Mutating a helical minibinder against a DUF6877 domain-containing protein

Target, a DUF6877 domain-containing protein from Bacillales: MTTLEELKEIAGKLPTVFLKDINVRLTDWFSTGGKEEDNYVKQQLRFAKNCLKWCEENDDKICD

Starting binder, 82 residues: SEEEEKEAIIEEKISILSRNIRKMTEVIRKAIEAAAEAAEEGEEEEEEEELAQSLAETGRQLELMLAFAVAIVAKLIKRLLQ

Predicted complex (target, then binder):
Amino acid sequence: MTTLEELKEIAGKLPTVFLKDINVRLTDWFSTGGKEEDNYVKQQLRFAKNCLKWCEENDDKICD
Amino acid sequence: SEEEEKEAIIEEKISILSRNIRKMTEVIRKAIEAAAEAAEEGEEEEEEEELAQSLAETGRQLELMLAFAVAIVAKLIKRLLQ
């Protein structure tokens, strides 16, 4: 799967506090001419995966 | 009060969605401007392929931004139905 495809899939799983941050970062990146294969986008995917892992380990502390 | 908290949450999410729509509009506008410039210049075959690649990338970027917006809306609706 591509980085963008993975991000789209994980978007449905994240609490809104993380969705908001990642959405702002990616939207600003692309609106300034950033590319989907840039390392910044891969860093956002890694951050999203870490957030999801944290949510699963902490269960309900930051639900929504 | 509980009603005031719900209103604040809704306003925050609307603000986020409004920001997303504004940024998506800018991405779309830039893509249209690039296509219009390519058409005026009477592009070579290689330039046409690069433009198609760029438009496809723009489309994928918009799909991602929309996916995040939809996810935020879905969570807002879920909270209101509780």

The site was a mostly helical face of the target. Binder helix 1 ran along target K20, N23, V24, T27, D28 and S31, making largely polar contacts. Helix 2 covered a hydrophobic patch formed by target L7, A11, L19, I22, L26 and F30, with target K8 and E36 at its rim.

All structures and binding effects here were computed, and none is an experimental finding. Mutations are always in the binder, and each candidate was compared with its parent, the best design up to that point.

1. R19→H, E57→S and A67→T together were predicted to bind far better. On helix 1, R19 had lain against target V24 and formed a salt bridge with target D28, whereas histidine hydrogen-bonded to target T27. On helix 2, E57 had sat near two like charges, target E36 and E37. Serine removed that charge and hydrogen-bonded to target E36, while T67 kept alanine's contact with target K8. Relief of repulsion is a plausible reason for the gain, though no mutation was tested alone. This candidate became the parent.

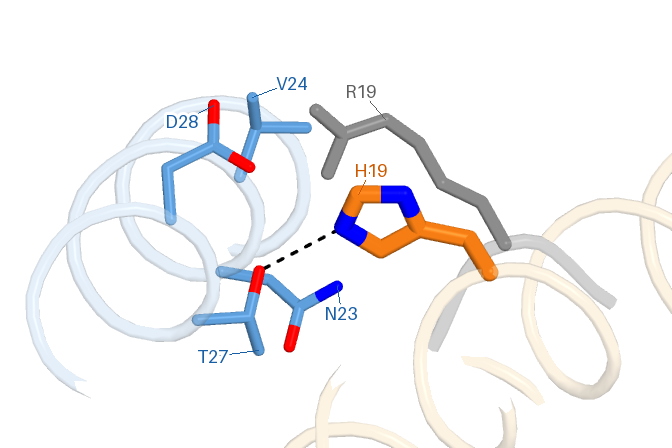
R19→H beside target N23, V24, T27 and D28, with the old side chain gray, the new one orange and target residues blue. These views use one predicted model apiece and draw its polar contacts as dashes; some don't hold up in repeat predictions, and the text doesn't count them.

2. With Q61→I and F68→L, both on helix 2, predicted binding was essentially unchanged. Isoleucine kept glutamine's contact with target F30 and also reached target E36. The F68 ring had spanned target L7, A11, L19, I22, N23 and L26, but the smaller leucine touched only target N23. Either that loss cost little or I61 offset it. The parent stayed.

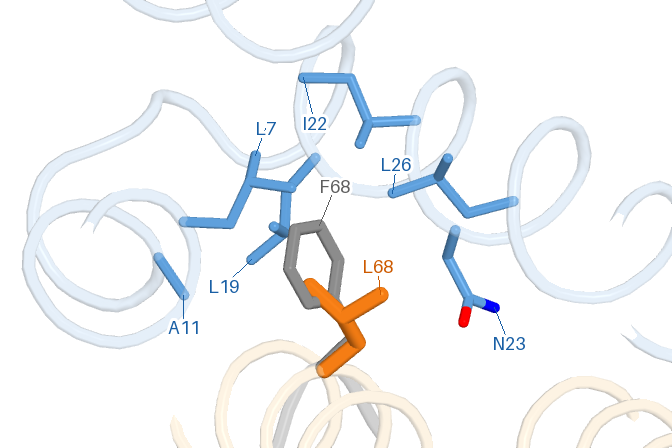
F68→L with target L7, A11, L19, I22, N23 and L26.

3. E12→D and A71→H were strongly disfavored by the calculation. The shorter aspartate preserved helix 1's salt bridge to target K20. On helix 2, alanine had rested against target A11, and histidine met both that residue and target G12. A ring may be too bulky where the binder approaches such small residues, but the contacts alone did not explain the drop.

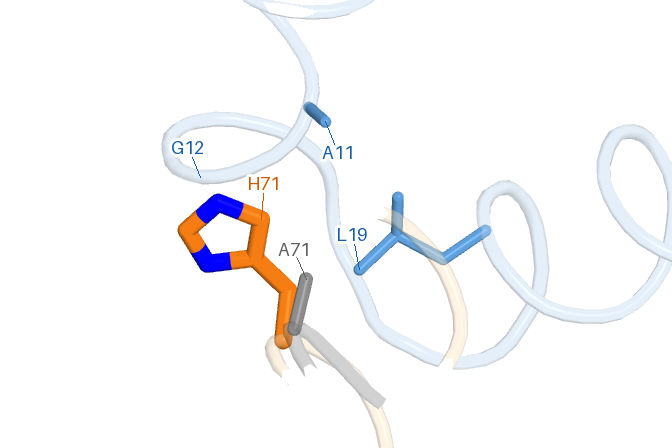
A71→H near target A11, G12 and L19.

4. L51→V with F68→L ranked far lower. Leucine at 68 again gave up the hydrophobic patch and kept only target N23. Position 51, on helix 2, had no lasting target contact before or after. Since F68→L had been tolerated alongside I61, either that partner had compensated or valine, a poorer helix former than leucine, unsettled the binder itself.

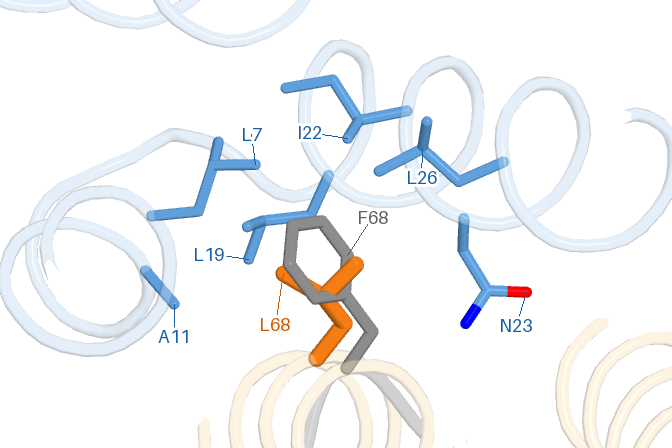
F68→L among target L7, A11, L19, I22, N23 and L26.

5. H19→F and E63→F were predicted to weaken binding greatly. F19 lay against target V24 and T27 but could not make histidine's hydrogen bond to the latter. On helix 2, F63 still touched target K8 without glutamate's salt bridge. Both mutations replaced a polar interaction with plain contact, which suggests that these spots reward polar partners more than added hydrophobic surface.

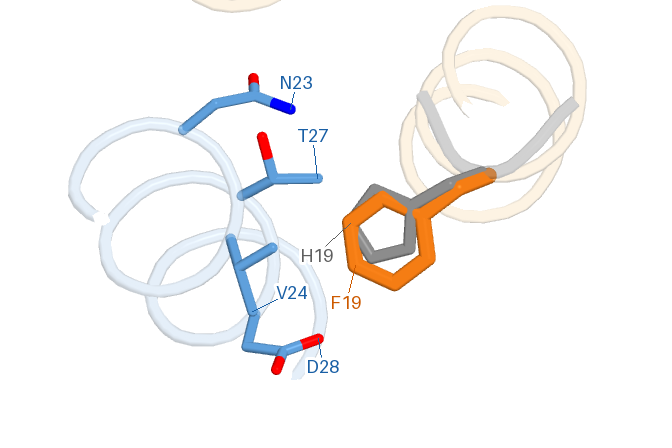
H19→F next to target N23, V24, T27 and D28.

6. K30→N and Q61→I were favored by the calculation. On helix 1, K30 had been leaning on target T32, while the shorter asparagine hydrogen-bonded to the backbone of target S31. Binder E26 also gained a hydrogen bond to that serine. I61 again touched target F30 and E36, setting a nonpolar side chain against the aromatic ring. Either mutation could have supplied the gain, and both were carried forward in the new parent.

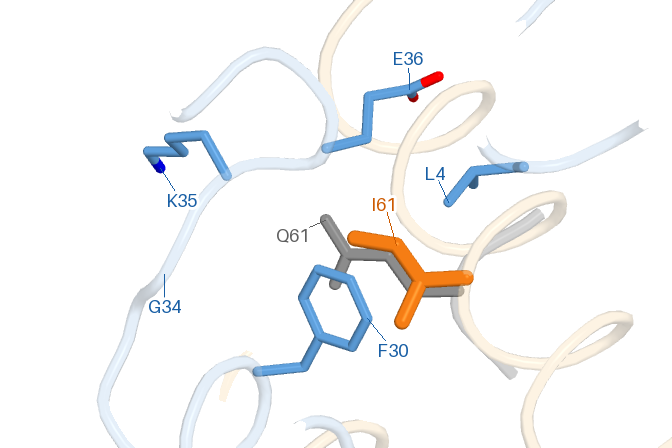
Q61→I with target L4, F30, G34, K35 and E36.

7. For E12→Q, N30→S and R60→T, predicted binding was sharply reduced. Neutral Q12 lost the salt bridge to target K20 and only grazed it and target T16. S30 dropped the hydrogen bond to the backbone of target S31. On helix 2, T60 touched target L4 in place of arginine's salt bridge to target E36. The lost polar links probably outweighed the new contact, though their separate costs were unknown.

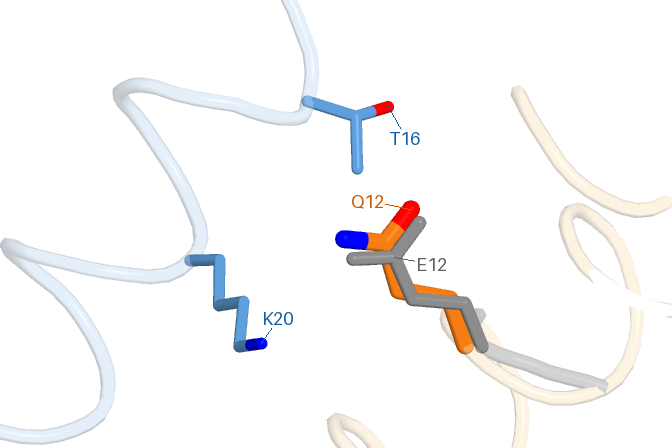
E12→Q near target T16 and K20.

8. V27→A, S57→A and I61→L ranked much lower. The candidate could not be placed reliably on the target, so its contacts were unknown. In the parent, V27 and I61 met target F30 from different helices, and S57 hydrogen-bonded to target E36. Trimming the valine, reshaping the isoleucine and removing the hydroxyl may together have loosened this end of the interface.

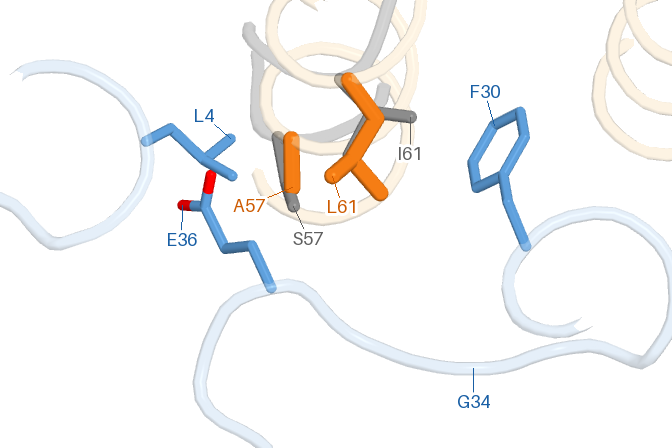
I61→L and S57→A with target L4, F30, G34 and E36.

9. S57→F, R60→Y and A71→R, all on helix 2, were predicted to bind far worse. No dependable binding arrangement emerged. S57 and R60 had both made polar links to target E36, which aromatic side chains would struggle to reproduce. A71 had only brushed target A11, G12 and L19, and arginine, like histidine earlier, may have been too large there.

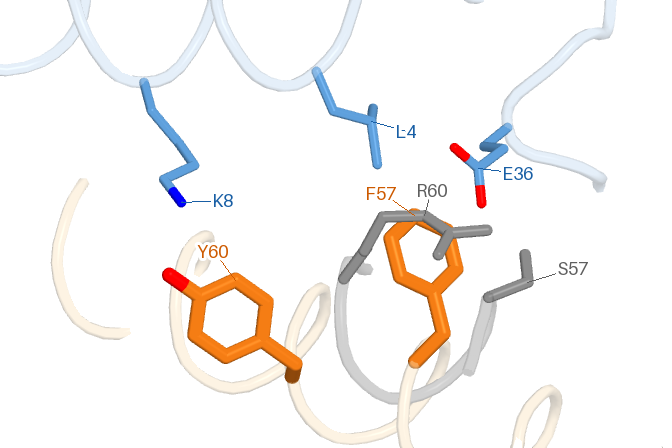
R60→Y and S57→F laid onto the parent's pose, with target L4, K8 and E36.

10. N30→D with L64→E was heavily disfavored by the calculation. The binder's position became uncertain. N30 had hydrogen-bonded to the backbone of target S31, and aspartate lacks its amide donor. L64, on helix 2, had nestled against target L7 and K8. Even with that lysine nearby, a carboxylate would probably be costly to bury in leucine's place.

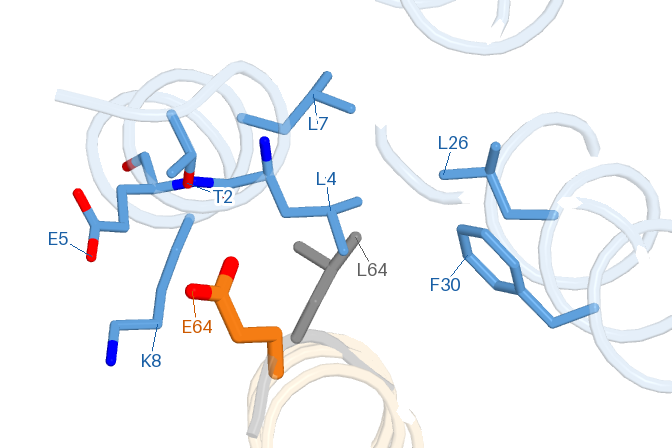
L64→E with target T2, L4, E5, L7, K8, L26 and F30.

11. K23→R and E26→N, both on helix 1, were predicted to weaken binding substantially. Arginine kept lysine's contacts with target T27 and S31 and its salt bridge to target D28. N26 still touched target S31 but lost glutamate's hydrogen bond. Farther away, binder K13 lost its hydrogen bonds to target T16 and D64, while binder F68 and I72 gained contacts. The binder may have shifted as a whole, and retaining the charge at 23 was not enough for this pair.

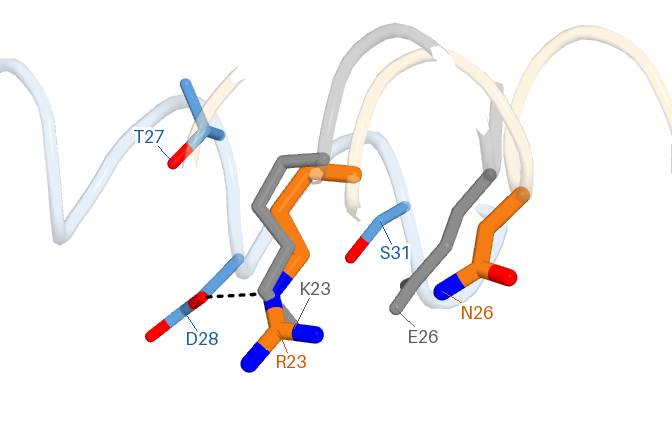
K23→R and E26→N beside target T27, D28 and S31.

12. With K23→L and L64→Q, predicted binding fell steeply. The modelled complex was too uncertain to show new contacts. Leucine could not replace K23's salt bridge to target D28, and glutamine put a polar amide where L64 had met target L7 and K8. Each helix thus plausibly lost a well-matched side chain.

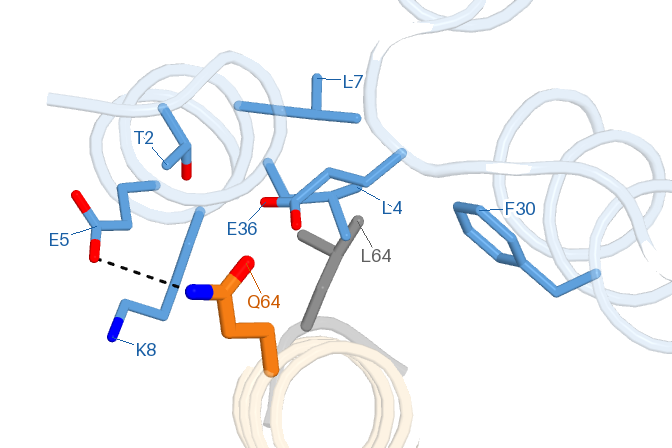
L64→Q with target T2, L4, E5, L7, K8, F30 and E36.

13. E12→L and K23→P ranked far below the parent. L12 made no persistent contact where glutamate had paired with target K20. P23 touched target T27 but lost target S31 and the salt bridge to target D28. Proline also lacks the backbone NH that a helix needs, so distortion of helix 1 may explain why binder K13 and I16 lost interactions too.

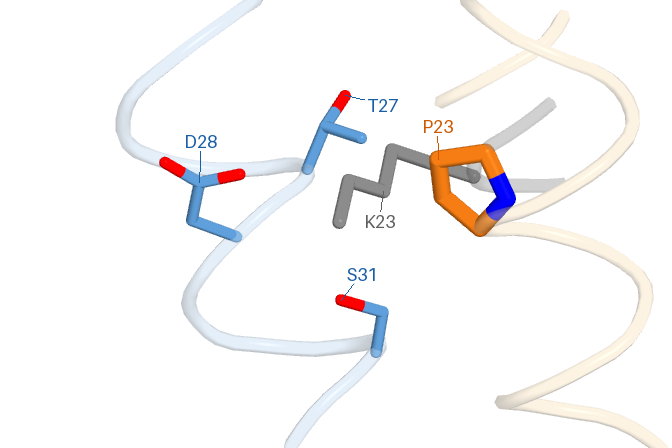
K23→P near target T27, D28 and S31.

14. K13→I, I16→V and F68→L left predicted binding about the same. On helix 1, I13 gave up lysine's hydrogen bonds to target T16 and the backbone of target D64, and V16 no longer reached target K20. L68 once more touched only target N23. Binder E63, A71 and I72 gained contacts, but the contacts did not really explain why so many losses were tolerated. The parent was retained.

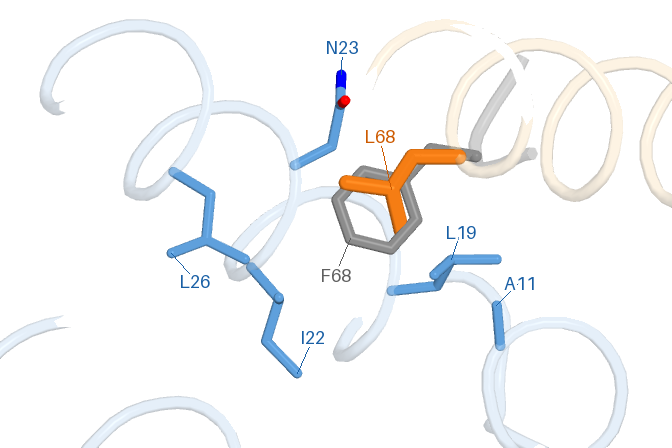
F68→L against target A11, L19, I22, N23 and L26.

15. K23→Q, R60→E and L64→Y were predicted to bind much worse. This candidate had no trustworthy placement on the target. Glutamine removed the positive charge that had paired with target D28, and E60 put a negative charge where arginine had paired with target E36. Tyrosine may also have crowded leucine's space beside target L7 and K8.

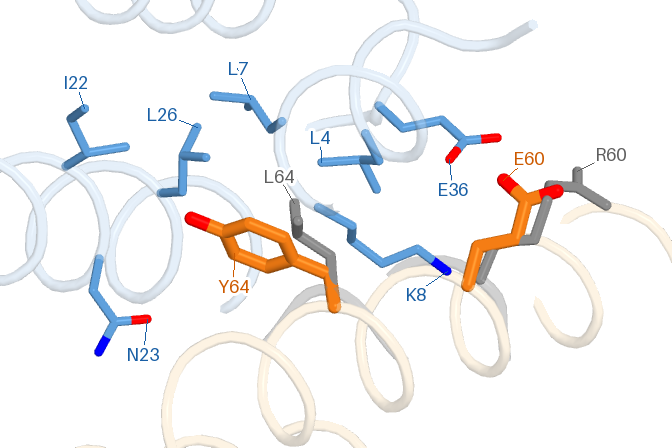
L64→Y and R60→E with target L4, L7, K8, I22, N23, L26 and E36.

16. M65→T and R79→F, both on helix 2, ranked about level with the parent. Methionine had rested on target T27, which the shorter threonine scarcely reached. R79 had only skimmed target C63 and D64, and phenylalanine made no stable contact. Neither position appeared to contribute much, and the parent stayed.

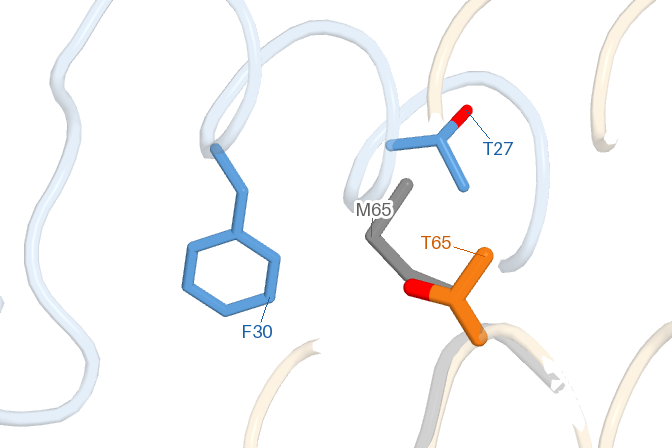
M65→T near target T27 and F30.

The best design overall was candidate 6, carrying R19→H, K30→N, E57→S, Q61→I and A67→T. It had a confidently modelled interface and was predicted to bind far better than the starting design.

Final binder: SEEEEKEAIIEEKISILSHNIRKMTEVIRNAIEAAAEAAEEGEEEEEEEELAQSLASTGRILELMLTFAVAIVAKLIKRLLQ

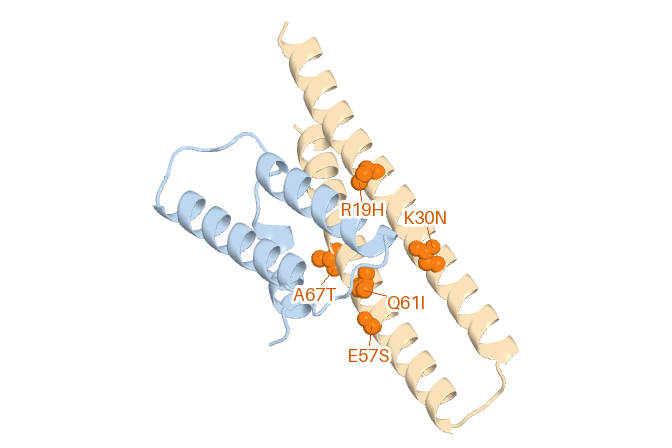
The whole final complex, with the target pale blue, the binder pale orange and side chains that differ from the start as orange spheres.

What this target wants has to be inferred from grouped mutations. Along helix 1, the predictions favored matched polar partners: E12 for target K20, K23 for target D28, H19 for target T27 and D28, and E26 and N30 for target S31. On helix 2, they favored neutral S57 and positive R60 beside target E36, and acidic E63 beside target K8.

For nonpolar contact, the predictions favored V27 and I61 against target F30, L64 against target L7 and K8, and a small residue at 71. F68 covered the hydrophobic patch broadly, yet leucine was tolerated in some combinations, as were changes at 13, 16, 65 and 79. The calculations argued against acids facing target E36, aromatics replacing polar partners, bulk at 71 and proline within helix 1. Every candidate that altered E12, K23, R60 or L64 ranked far lower, so those are the residues to be most wary of changing.